Mutations in a minibinder against an iron(III) dicitrate transport ATP-binding protein

The chemical problem at this site is to satisfy the backbone hydrogen bonds of open β-strands while covering a hydrophobic surface bordered by charged residues. The target is the ATP-binding protein of a gammaproteobacterial iron(III) dicitrate transport system. The 64-residue binder approaches it with two helices and a C-terminal strand. Nothing here is measured: all structures and binding effects are computational predictions.

Target sequence: MARRLSLLPQHHLTPEGITVQELVSYGRNPWLSLWGRLSAEDNARVNVAMNQTRINHLAVRRLTELSGGQRQRAFLAMVLAQNTPVVLLDEPTTYLDINHQVDLMRLMGELRTQGKTVVAVLHDLNQASRYCDQLVVMANGHVMAQGTPEEVMTPGLLRTVFSVEAEIHPEPVSGRPMCLMR

Starting binder: PPPPASDDPEENERILRRLLEEIAQAYGIPNREERRARLREIAEDYRRYPGLAALGRPVALLLA

The predicted pose of the binder on its target:
Amino acid sequence: MARRLSLLPQHHLTPEGITVQELVSYGRNPWLSLWGRLSAEDNARVNVAMNQTRINHLAVRRLTELSGGQRQRAFLAMVLAQNTPVVLLDEPTTYLDINHQVDLMRLMGELRTQGKTVVAVLHDLNQASRYCDQLVVMANGHVMAQGTPEEVMTPGLLRTVFSVEAEIHPEPVSGRPMCLMR
Amino acid sequence: PPPPASDDPEENERILRRLLEEIAQAYGIPNREERRARLREIAEDYRRYPGLAALGRPVALLLA
């Protein structure tokens, strides 16, 4: 667990009564034991992860007091506190409102600049196109297409793989391809 | 099992492609709990591939 974490079980896997700071600290000390305290480096990593996910103000709150989105950000912080070079995020936007979804996508860019590879399973084609440099389309247990947003976001691929009719236009701010479903 | 970590960029690209194929195969598993267990196993197998960060961009996986 501590060396690697797939994103987030969809349900609560932690004991009742644990605080946000305690949950995030679990990312540094996977061997929940009677050892005692985390090192100064571990505490620094915990603080960085909580800042990155914007949950510092919730540090002393118990997980049971949080909204679903706040809880998701706390588990994400626990994953980030592990400080692994590869981070897999399994449907990380599912419980987030739109402003937190945008924050998560920005965070992925920041992790890249810190020398990490982030692989996220996403459902929004337009968010994926706007914020990711590589798109991988999966269907029926296989990779169906892989490439830049420009290479993947085509009307033909959307028709054949996603079974949707869509137009592809440049997104006004980023210039990245954007699909409009019909 | 995943290959050992490498500093060779071409090998790290192959490791990333293998990781992505394993994830895609996991999403072909219809049982939700079995799928999640497989994804957790994959994440544990591919820990600490520092060379993958050198290939690194945010990668989106899109389910059709």
């Amino acid at each position: 667990m501590a060396r690697r974490l797939s994103l987030l079980p969809q349900h609560h896997l932690t004991p009742e009564g644990i605080t946000v700071q305690e949950l995030v600290s679990y990312g540094r000390n996977p061997w929940l034991s009677l050892w005692g305290r985390l090192s100064a480096e571990d505490n620094a990593r915990v603080n960085v992860a909580m800042n990155q996910t914007r949950i510092n103000h919730l540090a002393v709150r118990r997980l049971t007091e949080l909204s679903g989105g706040q809880r998701q950000r706390a588990f994400l912080a626990m994953v980030l506190a592990q400080n692994t070079p590869v981070v897999l995020l399994d449907e990380p936007t599912t419980y987030l409102d739109i402003n937190h979804q945008v924050d998560l996508m920005r965070l992925m860019g920041e992790l890249r600049t810190q020398g990490k590879t982030v692989v996220a399973v996403l459902h929004d084609l337009n968010q994926a196109s706007r914020y990711c440099d590589q798109l991988v389309v999966m269907a029926n247990g296989h990779v169906m297409a892989q490439g830049t947003p420009e290479e993947v976001m085509t009307p033909g691929l959307l028709r054949t793989v996603f079974s949707v009719e869509a137009e592809i236009h440049p997104e006004p701010v980023s210039g990245r391809p954007m699909c409009l479903m019909r | 099992p995943p290959p050992p970590a490498s500093d060779d960029p071409e090998e790290n690209e192959r490791i990333l492609r293998r990781l992505l194929e394993e994830i895609a195969q996991a999403y072909g598993i219809p049982n939700r709990e079995e799928r999640r267990a497989r994804l957790r196993e994959i994440a544990e197998d591919y820990r600490r591939y520092p060379g993958l960060a050198a290939l690194g961009r945010p990668v989106a996986l899109l389910l059709a």

Each mutant is made from, and compared with, the best design so far, called the parent sequence.

1. The first mutant has isoleucine in place of Val59, a binder strand residue that pairs with the backbone of target Val118 and Ala120 and rests against Val119 and Gln134. Relative to the parent sequence, it is predicted to bind better, and it becomes the new parent. The contacts are unchanged. Isoleucine keeps the β-branching that suits a strand, and its extra carbon may fill the space more completely.

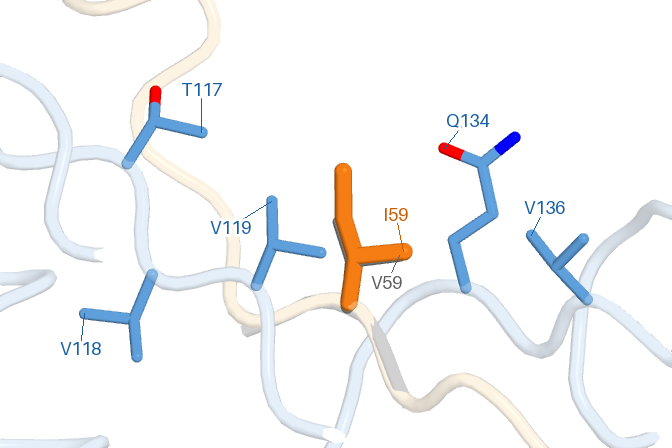
Isoleucine in place of Val59 near target Val119 and Gln134, with the old side chain gray, the new one orange and target residues blue. These views use one predicted model apiece and draw its polar contacts as dashes; the text goes by what most predictions agree on, which may be fewer bonds.

2. Glutamate goes in place of Tyr27, which reaches from the binder's first helix to hydrogen-bond with target Asp90 and cover Val121 and Met138. This mutant is predicted to bind far more weakly than the parent and is dropped. No reliable bound structure emerges. The likely cost is losing the ring from a hydrophobic patch while bringing a negative charge toward Asp90.

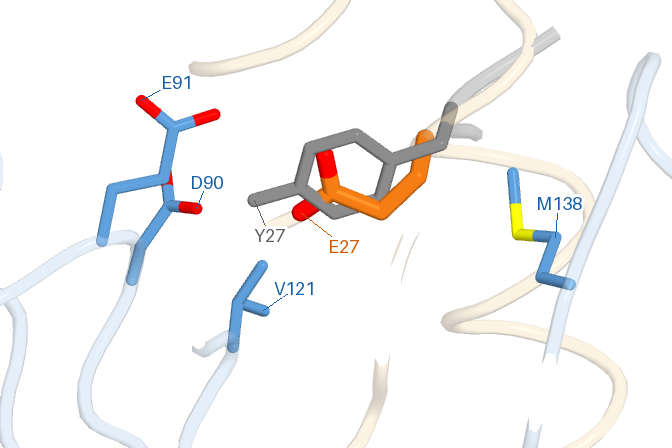
Glutamate in place of Tyr27, with target Asp90, Glu91, Val121 and Met138.

3. Valine in place of Ala43 enlarges a residue of the binder's second helix that touches target Leu88. I'd call it neutral for predicted binding, and the parent stays. Valine touches target Leu5 instead, apparently trading one hydrophobic contact for another.

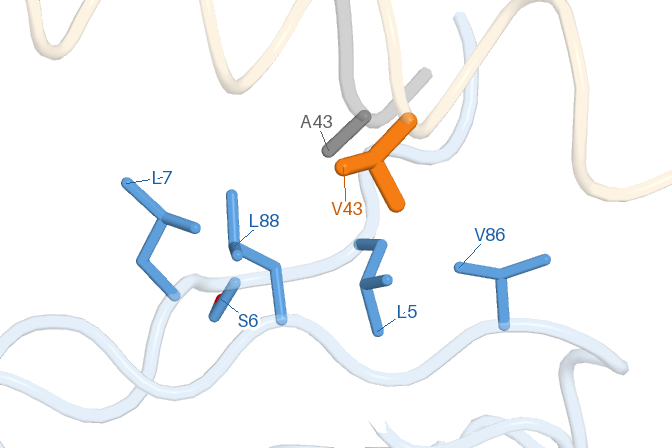
Valine in place of Ala43, with target Leu5, Leu7 and Leu88.

4. This mutant has valine in place of both Ile15 and Ile59. Ile15, in the first helix, has no lasting contact with the target, while Ile59 lies against target Val119 and Gln134. Relative to the parent, the mutant is predicted to bind worse and is discarded. Neither position changes partners. Undoing the first mutation could explain the loss, though position 15 may contribute.

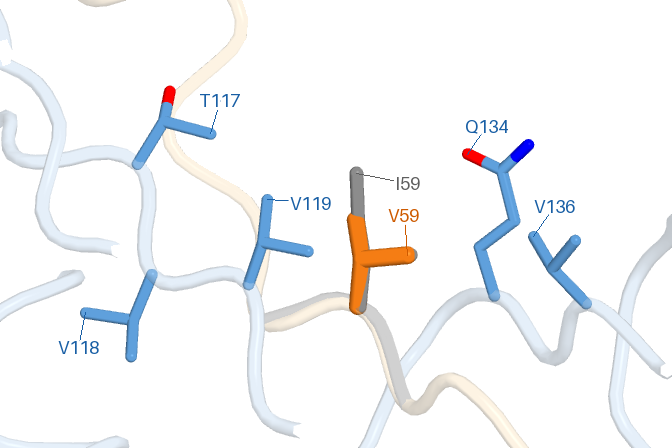
Valine in place of Ile59, with target Val118, Val119 and Gln134.

5. Leucine goes in place of Ala60, which pairs with the backbone of target Gln134 and Val136 and faces Leu122, Ala128 and Cys132. The mutant is expected to bind more weakly, so alanine stays. Leucine adds contact with target Ala120, and binder Leu63 gains contacts, but binder Pro58 loses its hold on target Cys132, Asp133 and Gln134. The extra bulk seems to pry that end of the strand loose.

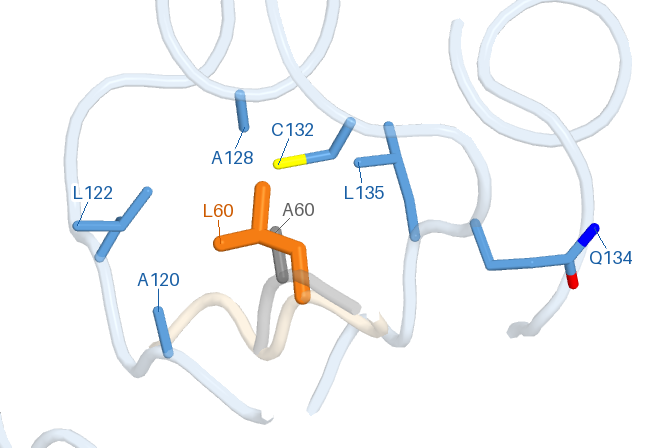
Leucine in place of Ala60, with target Ala120, Leu122, Ala128 and Cys132.

6. Glutamate in place of Arg40, a second-helix residue that grazes target Leu7, comes with tyrosine in place of Ile59, beside target Val119 and Gln134. I'd call the pair a loser for predicted binding, and neither is kept. Glu40 still grazes Leu7, and Tyr59 keeps its pairing while also reaching target Thr117. The ring may fit poorly, but the charge reversal could equally be responsible.

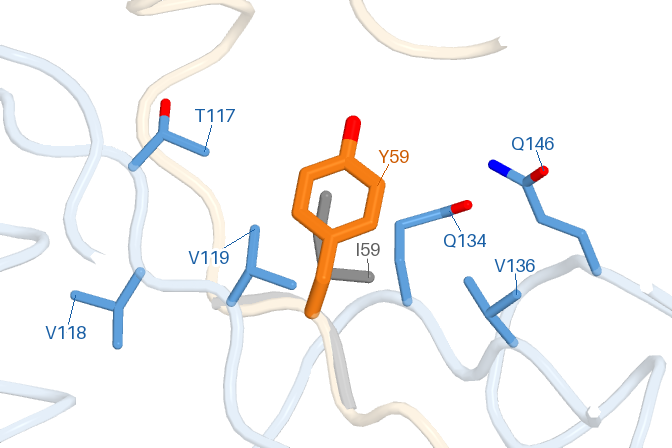
Tyrosine in place of Ile59, with target Thr117, Val119 and Gln134.

7. Alanine goes in place of Gly56, a binder loop residue whose backbone hydrogen-bonds to target Thr117. Relative to the parent, the mutant is expected to bind about the same and is not adopted. The bond survives and alanine touches target Gly115, while binder Arg57 loses contact with target Asp133. The loop appears to have room for a methyl group.

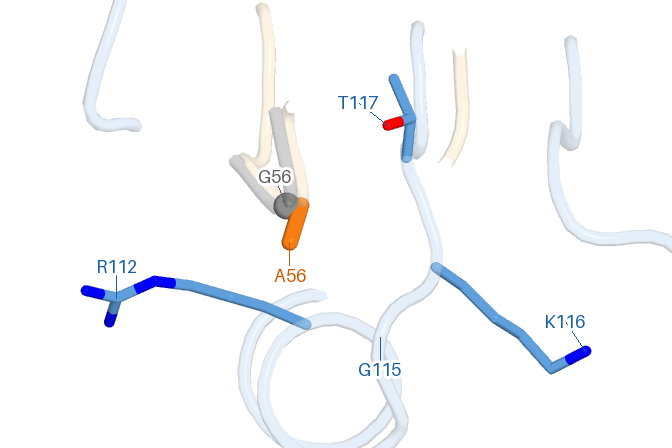
Alanine in place of Gly56, with target Gly115 and Thr117.

8. Tyrosine in place of Leu39 is combined with alanine in place of Arg48. Leu39, in the second helix, brushes target Leu7 and Asp90, and Arg48, in the following loop, brushes target Arg4. The mutant is predicted to bind far more weakly and is dropped. Its placement on the target is too uncertain to interpret. Such light contacts do not explain the loss, and the two mutations cannot be separated.

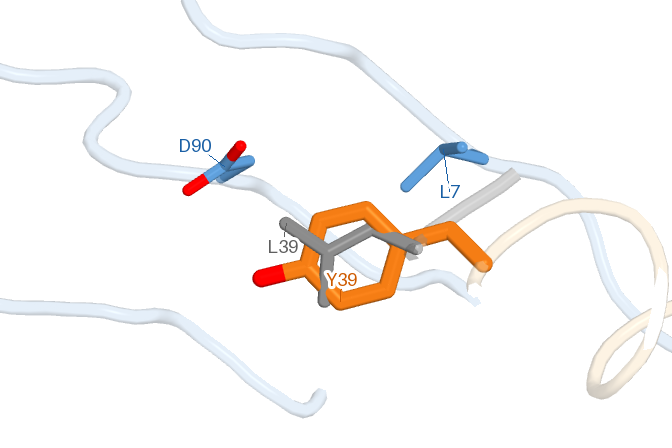
Tyrosine in place of Leu39, with target Leu7 and Asp90.

9. Leucine in place of Ile59 moves the branch point of the side chain lying against target Val119 and Gln134. I'd call it a loser for predicted binding, so isoleucine stays. Leucine keeps the same partners, but binder Pro58 loses contact with target Asp133. Since valine is also predicted to do worse, this position seems to favor isoleucine's size and β-branching together.

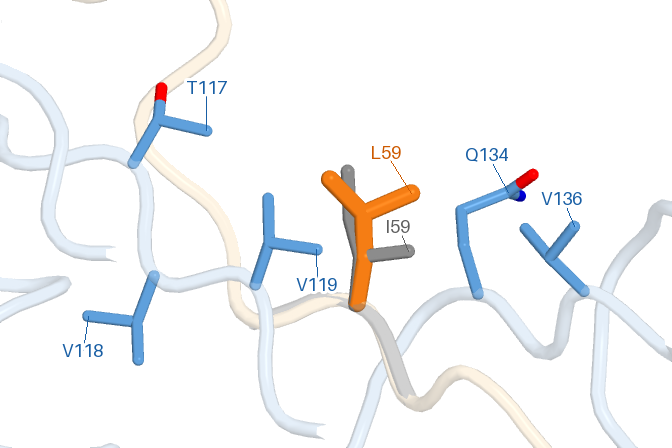
Leucine in place of Ile59, with target Val119 and Gln134.

10. Asparagine goes in place of Pro58, a strand residue that touches target Arg112, Cys132 and Asp133 and pairs with the backbone of Asp133 and Gln134. Relative to the parent, the mutant is predicted to bind better and is carried forward. The asparagine side chain hydrogen-bonds to the backbone of target Met108, and binder Arg57 now pairs with target Val118, though it loses contact with Asp133. Asparagine supplies donors that proline lacks, and removing the ring may let the strand settle.

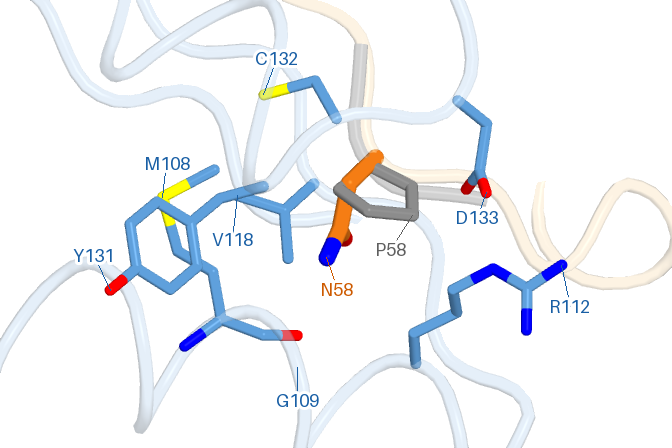
Asparagine in place of Pro58, with target Met108, Arg112, Cys132 and Asp133.

11. Threonine goes in place of Leu62, a strand residue nestled among target Leu122, Leu125, Ala128 and Leu135. The mutant is predicted to bind about as strongly as the parent, which is retained. Threonine's side chain touches only Leu125, but backbone pairing with target Val136 and Met138 holds. New contacts, from binder Tyr27 to target Glu91 and binder Ala60 to target Leu122, may offset the lost packing.

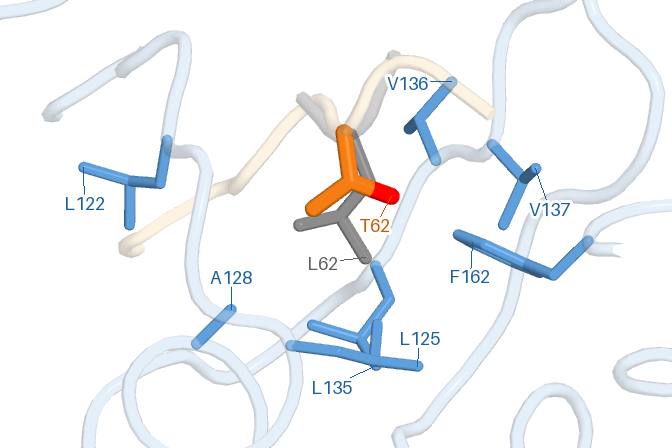
Threonine in place of Leu62, with target Leu122, Leu125, Ala128 and Leu135.

12. Glutamine in place of Arg47 removes a positive charge from the second helix, where it sits near target Arg3 and pairs with the backbone of Arg4. I'd call it neutral for predicted binding, and arginine stays. Glutamine touches target Arg3 and Leu5 and hydrogen-bonds to the backbone of Arg4 and Leu5. Any repulsion it relieves seems minor.

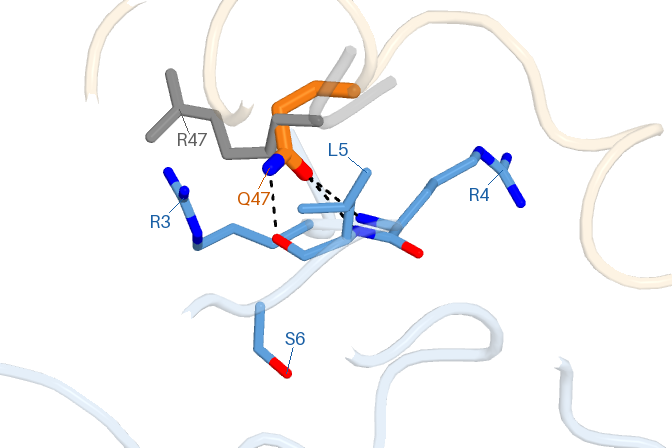
Glutamine in place of Arg47, with target Arg3, Arg4 and Leu5.

13. This mutant has proline in place of Ile23, a first-helix residue against target Leu88, and arginine in place of Tyr46, a second-helix residue that skims target Leu5. Relative to the parent, it is predicted to bind far worse and is discarded. Pro23 still touches Leu88 and Arg46 meets target Met1, Ala2 and Arg3, but contacts shift elsewhere, with binder Ala24 leaving target His142. Proline may distort the helix, and arginine adds charge beside a basic segment; either could be responsible.

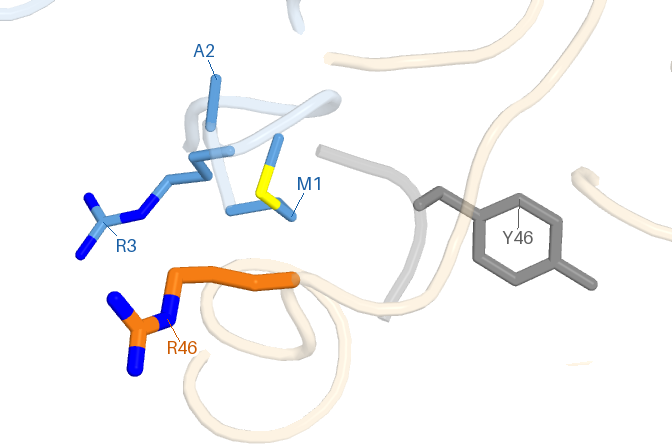
Arginine in place of Tyr46, with target Met1, Ala2 and Arg3 and the old binder superimposed on the new pose.

14. Phenylalanine in place of Leu20 comes with glutamate in place of Arg48. Leu20, in the first helix, lightly touches target Val119, Val136, Val143 and Gln146, and Arg48 now rests against target Met1. The mutant is expected to bind more strongly and becomes the parent. Phe20 sits firmly against Val119, Val136 and Gln146, Glu48 touches target Met1 and Arg3, and binder Tyr27 gains a hydrogen bond to target Glu91. Fuller packing and complementary charge are both plausible, but this mutant cannot apportion the credit.

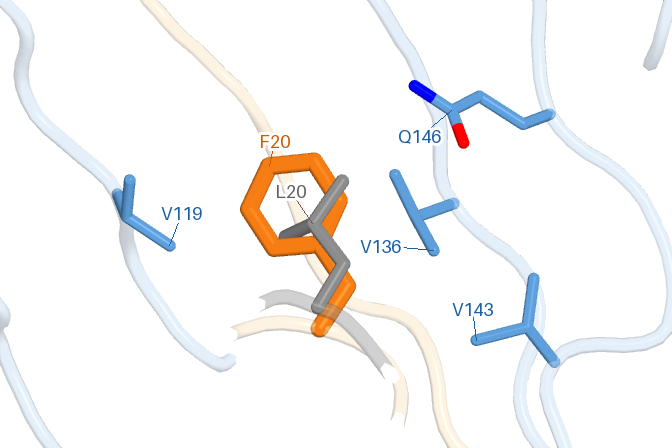
Phenylalanine in place of Leu20, with target Val119, Val136 and Gln146.

15. Glutamine in place of Leu39 makes a polar residue of one that only brushes target Leu7 and Asp90. I'd call it a loser for predicted binding, and leucine stays. Glutamine touches target Arg3, and among other shifts, hydrogen bonds from binder Tyr27 to target Glu91 and binder Arg40 to target His11 disappear. Leucine may help position the helices, which would also fit the earlier mutant carrying tyrosine here.

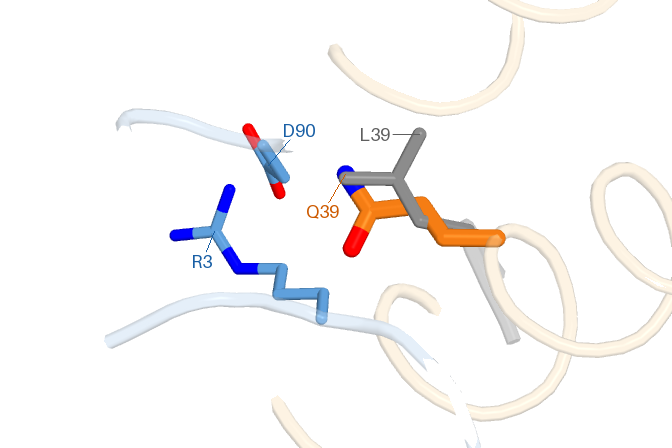
Glutamine in place of Leu39, with target Arg3 and Asp90.

16. Leucine goes in place of Ile23, which bears against target Leu88. Relative to the parent, the mutant is expected to bind worse and is dropped. Leucine only skims target Leu88, Val119 and Met138, while binder Phe20 loses target Val119 and binder Tyr27 its bond to target Glu91. Isoleucine's shape appears to seat this helix better.

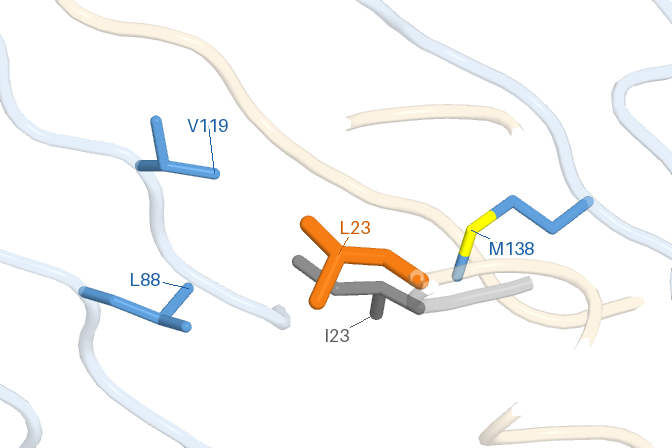
Leucine in place of Ile23, with target Leu88, Val119 and Met138.

17. Aspartate in place of Glu48 shortens the loop side chain that touches target Met1 and Arg3. The mutant is predicted to bind about as strongly as the parent, which stays. Aspartate touches only Met1, suggesting that charge matters more here than reach.

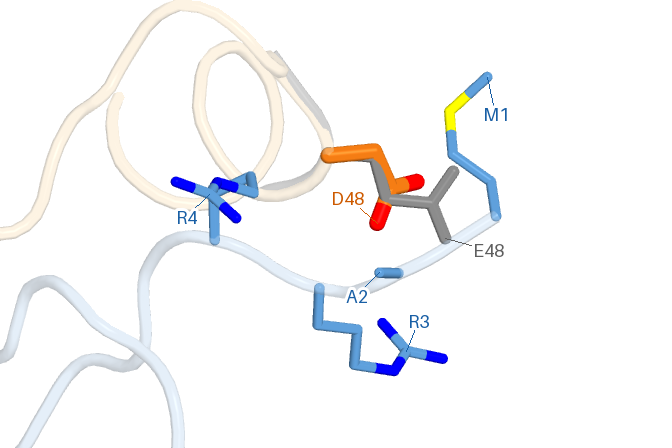
Aspartate in place of Glu48, with target Met1, Arg3 and Arg4.

18. Arginine in place of Glu48 restores the original residue beside target Met1 and Arg3, leaving Phe20 in place. I'd call it a loser for predicted binding, so glutamate stays. Arginine finds no stable partner, and binder Phe20 and Ile23 lose contact with target Val119 and Leu88, respectively. This isolates a contribution from Glu48, probably because a negative charge suits the target's basic N-terminus. The separate value of Phe20 remains untested.

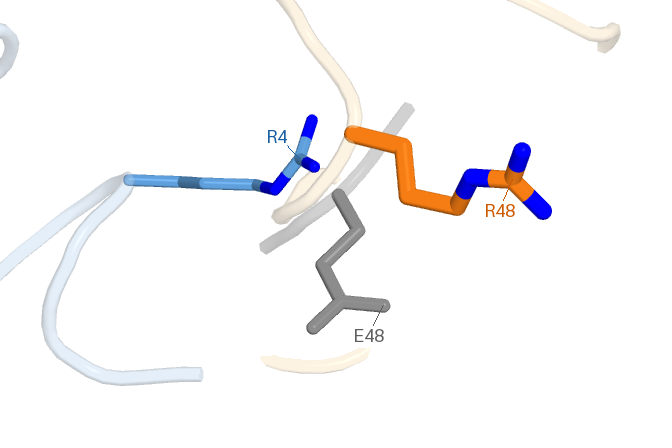
Arginine in place of Glu48, with target Arg4 and the old binder superimposed on the new pose.

The best design is mutant 14, which differs from the start by Phe20, Glu48, Asn58 and Ile59. It is predicted to bind far better than the starting binder, with a confidently modelled interface.

Final binder: PPPPASDDPEENERILRRLFEEIAQAYGIPNREERRARLREIAEDYREYPGLAALGRNIALLLA

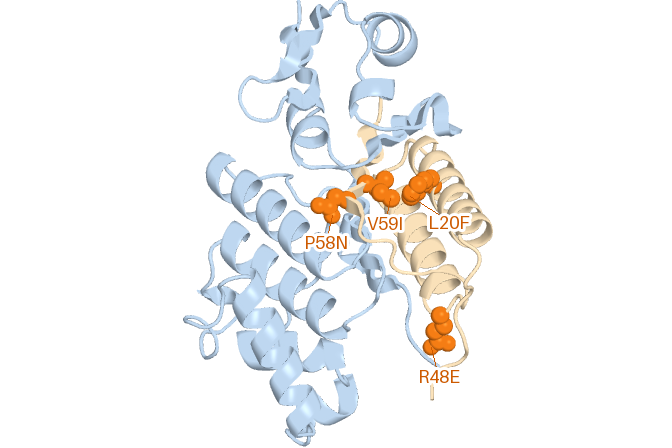
The whole final complex, with the target pale blue, the binder pale orange and side chains that differ from the start as orange spheres.

The predictions favor a binder whose strand, from Arg57 to the C-terminus, pairs with the target's backbone along Lys116 to Leu122 and Asp133 to Met138. Within that strand they favor asparagine at 58 to hydrogen-bond with target Met108, isoleucine at 59 and a small residue at 60. Leu61 covers hydrophobic target residues in the model, and position 62 accepts leucine or threonine.

On the first helix, they favor isoleucine at 23 against target Leu88 and tyrosine at 27, whose ring covers target Val121 and Met138 while its hydroxyl can reach Asp90 and Glu91. Phenylalanine at 20 fits over target Val119 and Val136, though its benefit is unproven. Beyond that helix, they favor leucine at 39 and an acidic residue at 48, near the target's basic N-terminus.

The changes to avoid, by these predictions, are glutamate at 27, bulk at 60, leucine at 23 or 59, glutamine at 39 and arginine at 48. Proline at 23 and tyrosine at 39 or 59 are also suspect, although each appears only alongside another mutation.